A leucine on a loop marked the centre of this site on the bacterial ChrR-like cupin domain-containing protein, with several side chains of the starting nanobody gathered around it. All structures and outcomes below were computed, so they are plausible predictions that no experiment has checked.

Target sequence: MNLTDGYVAAAVENAPVKELFPGIRLRSLWTGDNGAKAHVLEMDPGTSWEGLDVHEPGPEEVFVVSGTFNDGARDYPAGTFIHAPAGSSHIPQTTTGCTLFVFYPEG

Starting nanobody, numbered sequentially along the chain: QVQLQESGGGLVEAGGSLRLSCLGSGLISEFSAVGWFRQAPGKEREFVASINRKGTYINYADSVKGRFTISRDNAKNTVYLQMSSLKPEDTAVYYCAGAGRFSPQVWGQGTQVTVSS

This is the structural model for those sequences.
């Protein structure tokens, strides 16, 4: 394997963006060979998911980049890693606003 | 796209029971999870209960734990909310919602539940 061979880099400001709900944006960074996905989720202050965020077909790996993320039950400050098992769901929300890195190893 | 329709709402005395149904126009199992939400007048819509496709993850709001049960019957293409020990504060329009990853939620029209004291 060559060093850096197959590297993909994506700057968030250049990433394709989809507004999922008012004030909540999903930025798509990368899709891997097996369907894995890397995203950034941006949530403005005072926003909440309008329904369920469901983790299928596989788990969701979350890192809180900035602000405080609430999953509907607990607050997670910046610097927190969260593993959400496949089949689980939560209701993302935030008082402060937050930015999350989200990885879907199984898409 | 599968559409959802709630039924089973009505007026009931405190302490009573109701069963709500959420029926899909197509296969409700196309959703990764189905949830029940409710909205009282002047309040924001709030989560009540959810069940994933396989039935392995079931969640309840703290305010309804022990009183409400969510279930699904794939043969009837329906998700149920069995409500018991109803209280006046359970009065709301109840909505079912179908969720898939990266897709907008699909919401039913809502069914009114009114609990008299």
């Amino acid at each position: 394997m060559n060093l850096t061979d197959g590297y993909v880099a994506a700057a968030v400001e250049n990433a394709p963006v989809k507004e999922l709900f008012p004030g909540i944006r999903l930025r798509s960074l990368w899709t891997g060979d097996n369907g894995a996905k890397a995203h950034v989720l941006e949530m403005d202050p005072g926003t909440s998911w309008e329904g369920l965020d469901v983790h299928e077909p596989g788990p969701e790996e979350v890192f809180v980049v900035s602000g405080t993320f609430n999953d509907g039950a607990r607050d997670y400050p910046a610097g927190t890693f969260i593993h959400a098992p496949a089949g689980s769901s939560h209701i993302p929300q935030t008082t402060t606003g937050c930015t999350l890195f989200v990885f879907y190893p199984e898409g | 796209q599968v559409q959802l329709q709630e039924s089973g709402g009505g007026l009931v005395e405190a302490g009573g029971s109701l069963r709500l149904s959420c029926l899909g126009s197509g296969l409700i199992s196309e959703f990764s999870a189905v949830g029940w939400f409710r909205q009282a007048p002047g309040k924001e819509r709030e989560f009540v209960a959810s069940i994933n496709r396989k039935g392995t993850y079931i969640n309840y709001a703290d305010s309804v734990k022990g009183r409400f049960t969510i279930s699904r019957d794939n043969a009837k293409n329906t998700v149920y909310l069995q409500m018991s020990s109803l209280k006046p504060e359970d009065t709301a329009v109840y909505y079912c919602a179908g969720a898939g990853r990266f897709s907008p939620q699909v919401w039913g029209q809502g069914t009114q539940v009114t609990v008299s004291s």

That leucine, target L52, met binder F37, F47, S50, A99 and Q105. Nearby, CDR1 lay against target V54 and E56, CDR2 covered target G87 and S88, and CDR3 reached target L26, H39 and Y104.

The first candidate, Y57R in CDR2, ranked worse than the starting design. The tyrosine had rested on target G87 and S88, and with arginine the model found no reliable docking. A flexible, charged chain was probably a poor substitute for a flat ring on these small residues.

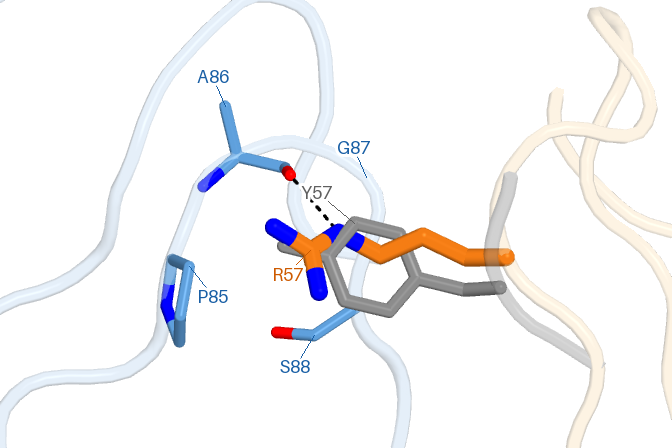
Y57R beside target P85 to S88, with the old side chain gray, the new one orange and the target blue. These views use one predicted model apiece and draw its polar contacts as dashes; only those that persist from model to model count as bonds in the text.

S32N in CDR1, together with R101L in CDR3, scored below the start. The serine had touched target V54 and E56, while the arginine had packed on target H55, E56 and Y104 and hydrogen-bonded to the backbone of E56, G58 and G107. Leucine's side chain could not form such bonds, but the placement was uncertain and neither mutation could be blamed alone.

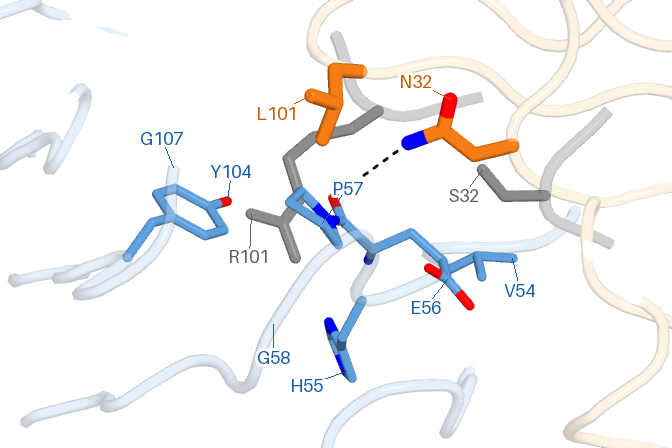
S32N and R101L with target V54 to G58, Y104 and G107.

Y57T was predicted to diminish binding. No dependable complex emerged, and threonine, despite keeping a hydroxyl, was probably too short to cover target G87 and S88 as the ring had.

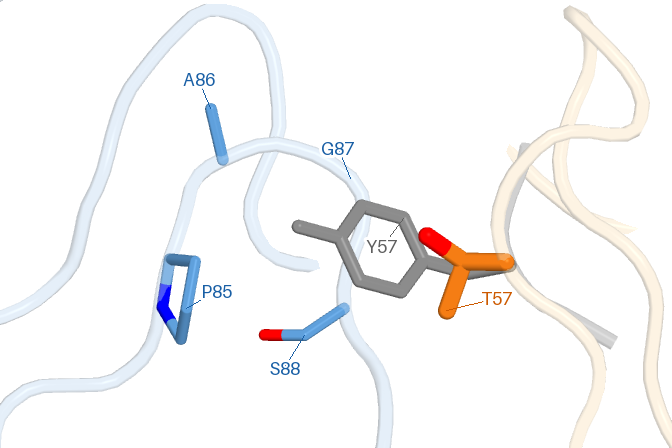
Y57T next to target P85 to S88.

S32P ranked better than the start and became the working design. Proline touched the same target residues as serine, V54 and E56. Its compact ring may have stiffened CDR1 and offered the valine a less polar neighbour.

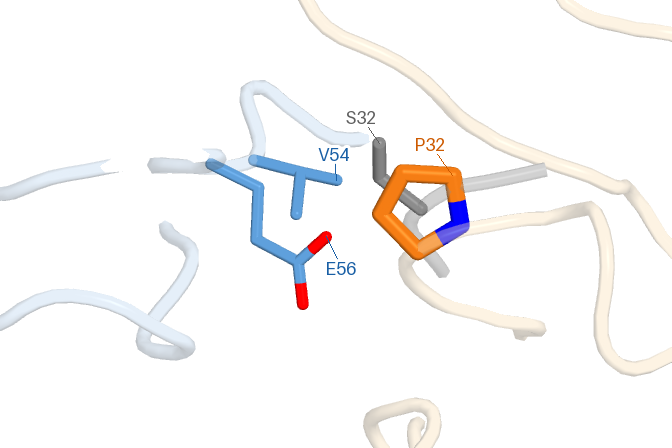
S32P with target V54 and E56.

With Y57I, the candidate scored far below the working design. Its position on the target was unresolved, suggesting that a branched hydrophobic group could not stand in for tyrosine over target G87 and S88.

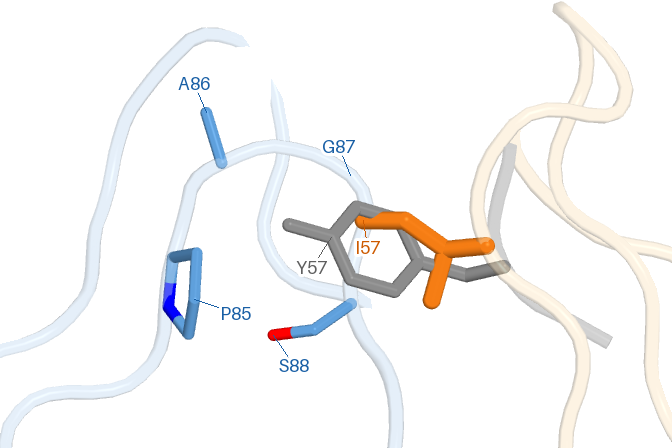
Y57I near target P85 to S88.

V34Y in CDR1 ranked worse. The valine had only grazed target L52, and the tyrosine variant had no trustworthy placement. Contacts explained little here, though the larger ring may have disturbed the nanobody's own packing.

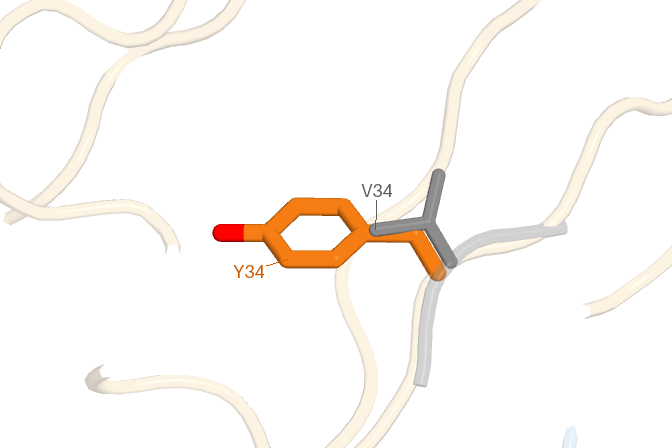
V34Y, with no target residue close enough to be drawn.

Next door, G35Y was predicted to diminish binding sharply. The glycine had been in marginal contact with target L52, and the variant could not be docked with confidence. Tyrosine plausibly took up space that the leucine needed.

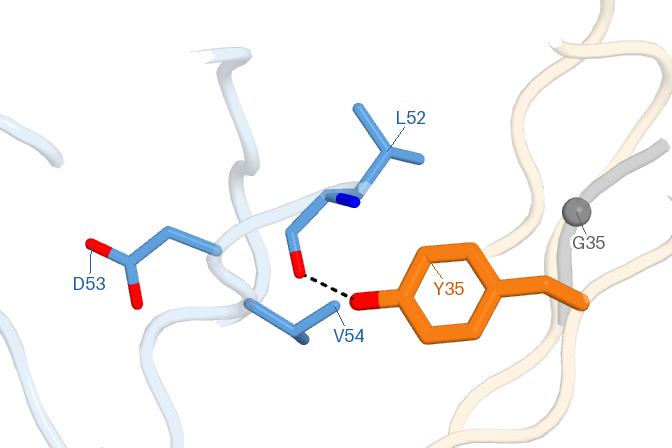
G35Y with target L52, D53 and V54.

P32Y ranked far worse than the working design. Proline's fit against target V54 and E56 gave way to an uncertain complex, perhaps because tyrosine added bulk and removed the backbone constraint.

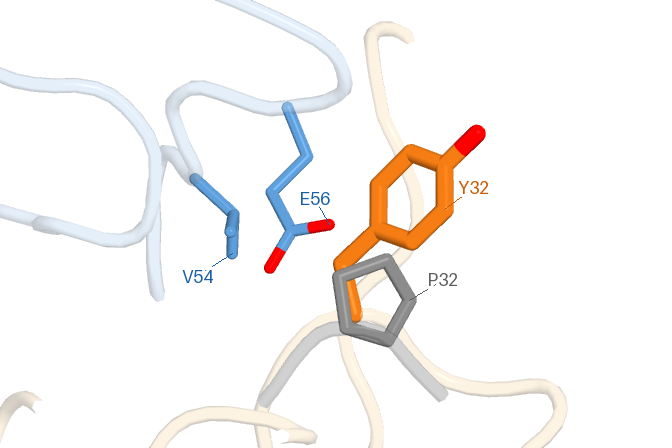
P32Y beside target V54 and E56.

R101Q scored about level with the working design and was not kept. Glutamine stayed against target Y104 but lost arginine's packing on E56 and its bonds to the backbone of E56 and G107. Binder F102 gained a contact with target L20. Arginine's bonds therefore appeared dispensable in this setting.

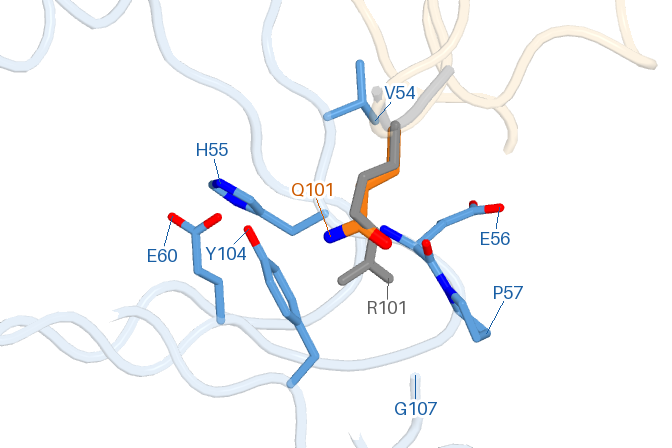
R101Q among target V54 to P57, E60, Y104 and G107.

Q105N in CDR3 was predicted to boost binding and joined the working design. Like glutamine, asparagine packed on target G51 and hydrogen-bonded to the backbone of L52. Binder A99 gained target V54 and binder F102 gained target K37, while binder R101 left target Y104. The shorter amide may have held the same bond with less flexibility.

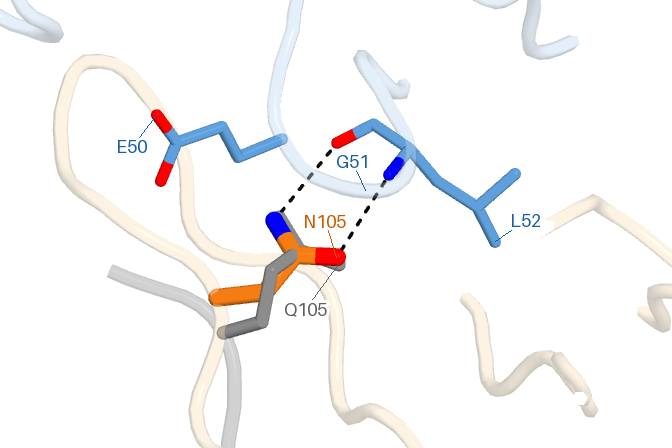
Q105N with target E50, G51 and L52.

The pair Y57W and R101I scored far below the working design. Tryptophan kept target G87 and S88 and added P85. Isoleucine touched target E56 but lacked arginine's bonds to the backbone of E56 and G107, and binder F102 lost target K37. The wider ring did not rescue the pair, though its own effect could not be separated.

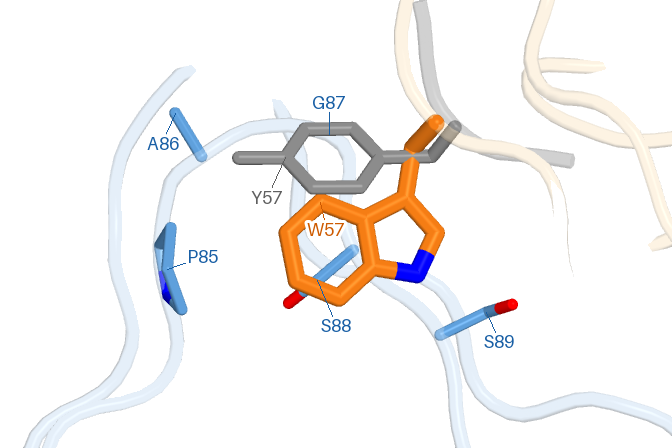
Y57W beside target P85 to S89.

A33M in CDR1, combined with Y57S, ranked far worse. Alanine had sat against target V54 and tyrosine against G87 and S88, and the new candidate settled into no convincing position. Crowding by methionine, loss of the ring, or both could have been responsible.

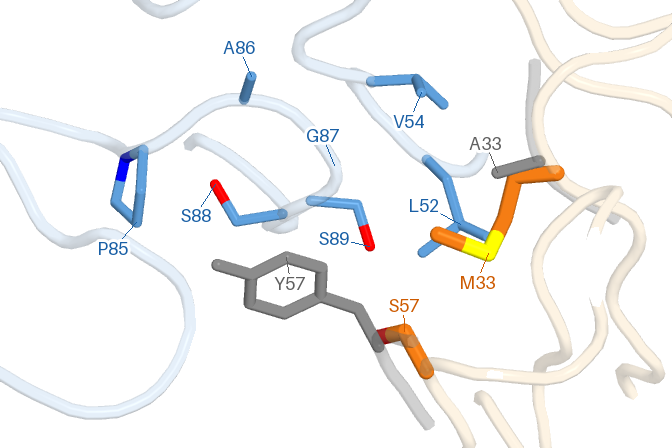
A33M and Y57S with target L52, V54 and P85 to S89.

N105A was predicted to diminish binding greatly. Alanine lost both the packing on target G51 and the bond to the L52 backbone, merely brushing E50, and binder F37 lost target I91. This suggested that the amide anchored CDR3 to the target loop.

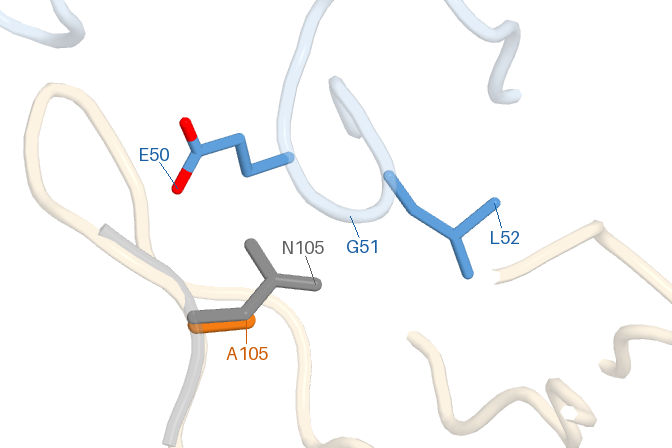
N105A near target E50, G51 and L52.

P32R scored far below the working design. Arginine still touched target V54 and E56, but the salt bridge from binder R53 to E56 disappeared. A second long cation may have displaced the glutamate's existing partner rather than adding attraction.

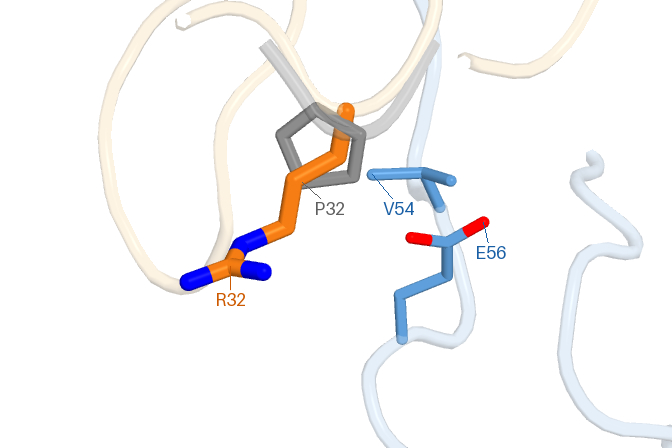
P32R with target V54 and E56.

F102L in CDR3 ranked better and was carried forward. Phenylalanine had packed on target L26, K37, H39 and Y104, with a backbone bond to K18. Leucine kept L26 and Y104, traded the other packing for W49, and made its backbone bond to target D53 instead.

Binder G100 also gained a backbone-to-backbone bond with target V54, and binder R101 regained target Y104, although binder S50 and A99 lost target L52 and V54, respectively. The smaller hydrophobic side chain seemed to let CDR3 settle along the target strand.

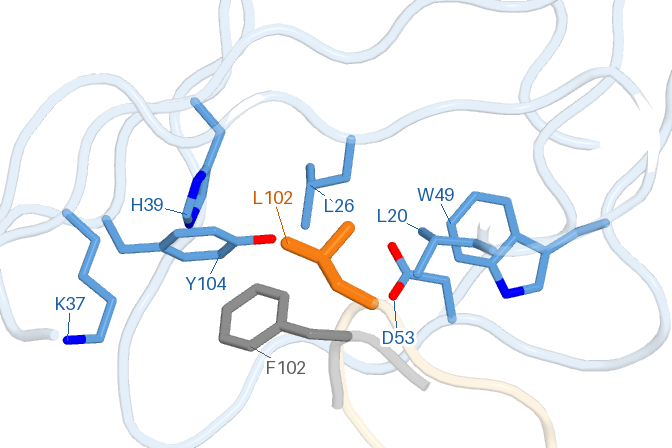
F102L among target L20, L26, K37, H39, W49, D53 and Y104.

R101Q and S103R together were predicted to boost binding, and both entered the working design. Glutamine kept the contact with target Y104 and the bond to the E56 backbone, giving up the bond to G107. At binder position 103, arginine only skimmed target F21 and W49, as serine had. The contacts did not explain the gain. R101Q had been neutral alone, but in an earlier design, so the credit remained shared.

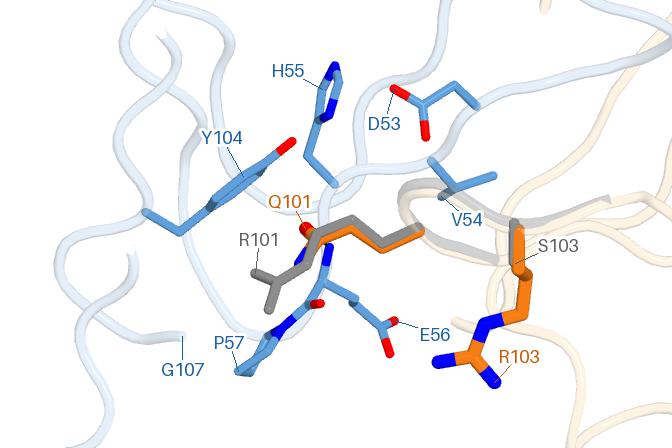
R101Q and S103R with target D53 to P57, Y104 and G107.

P32W with A33E ranked far worse. Both kept their old contacts, while tryptophan added target P57 and glutamate added target L52 and a hydrogen bond to S89. Binder Y57 also bonded to the target A86 backbone, and binder P104 reached target F21. However, binder N52 lost its bond to the target G87 backbone, and binder R53 lost its salt bridge with target E56. The larger residues probably shifted CDR2, costing more than the new contacts returned.

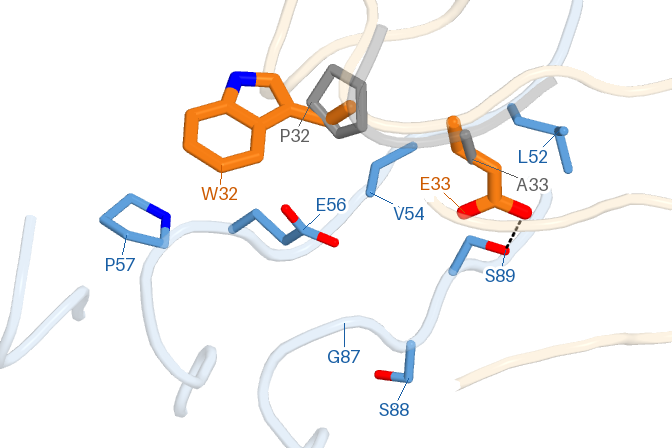
P32W and A33E with target L52, V54, E56, P57 and G87 to S89.

A99L in CDR3 scored far below the working design. Alanine had packed on target L52, whereas leucine left the docking in doubt. There was apparently no room for a larger hydrophobic group at this spot.

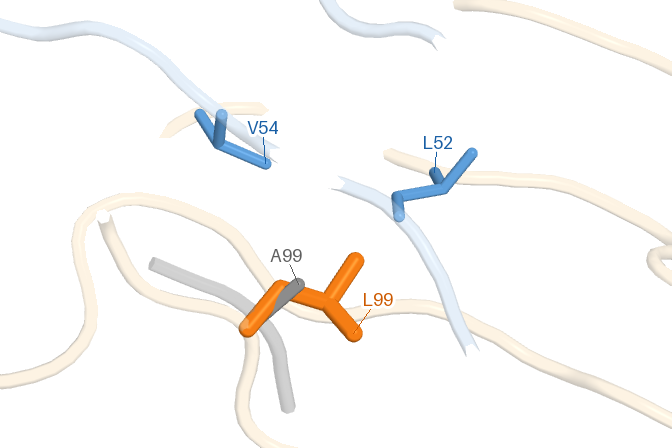
A99L beside target L52 and V54.

The best design overall carried S32P, R101Q, F102L, S103R and Q105N. It ranked far better than the start, and its interface was predicted with confidence.

Final sequence: QVQLQESGGGLVEAGGSLRLSCLGSGLISEFPAVGWFRQAPGKEREFVASINRKGTYINYADSVKGRFTISRDNAKNTVYLQMSSLKPEDTAVYYCAGAGQLRPNVWGQGTQVTVSS

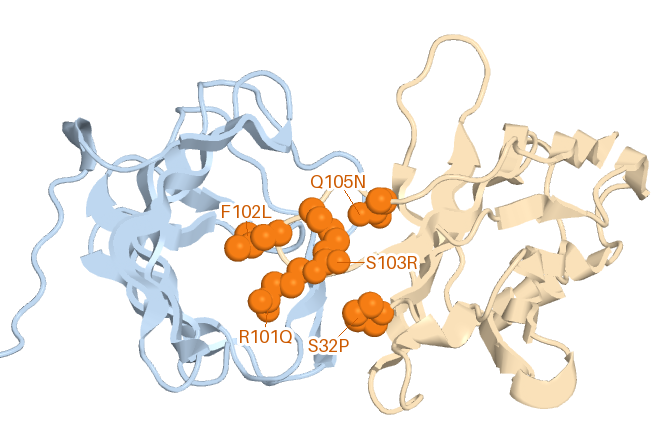
The final complex, with the target pale blue, the binder pale orange and the side chains that differ from the start as orange spheres.

The predictions favored a close fit around target G51, L52 and V54. Binder F37, F47 and W107 supplied aromatic packing on the G51 and L52 loop, with small residues at binder positions 33, 35 and 99 and a compact proline at 32. In CDR3, they favored a short amide at 105 to bond with the target L52 backbone, and leucine at 102 against target L26, W49 and Y104, with the main chain bonding to target D53 and V54. Position 101 accepted arginine or glutamine, either able to bond with the target E56 backbone.

In CDR2, the favored designs kept tyrosine at 57 over target G87 and S88, binder N52 bonded to the G87 backbone, and binder R53 paired with target E56. The changes to avoid were added bulk at binder positions 32 to 35 or 99, replacement of Y57, and loss of the amide at 105. Aliphatic residues at 101 also fared poorly, though they were only tried alongside other mutations.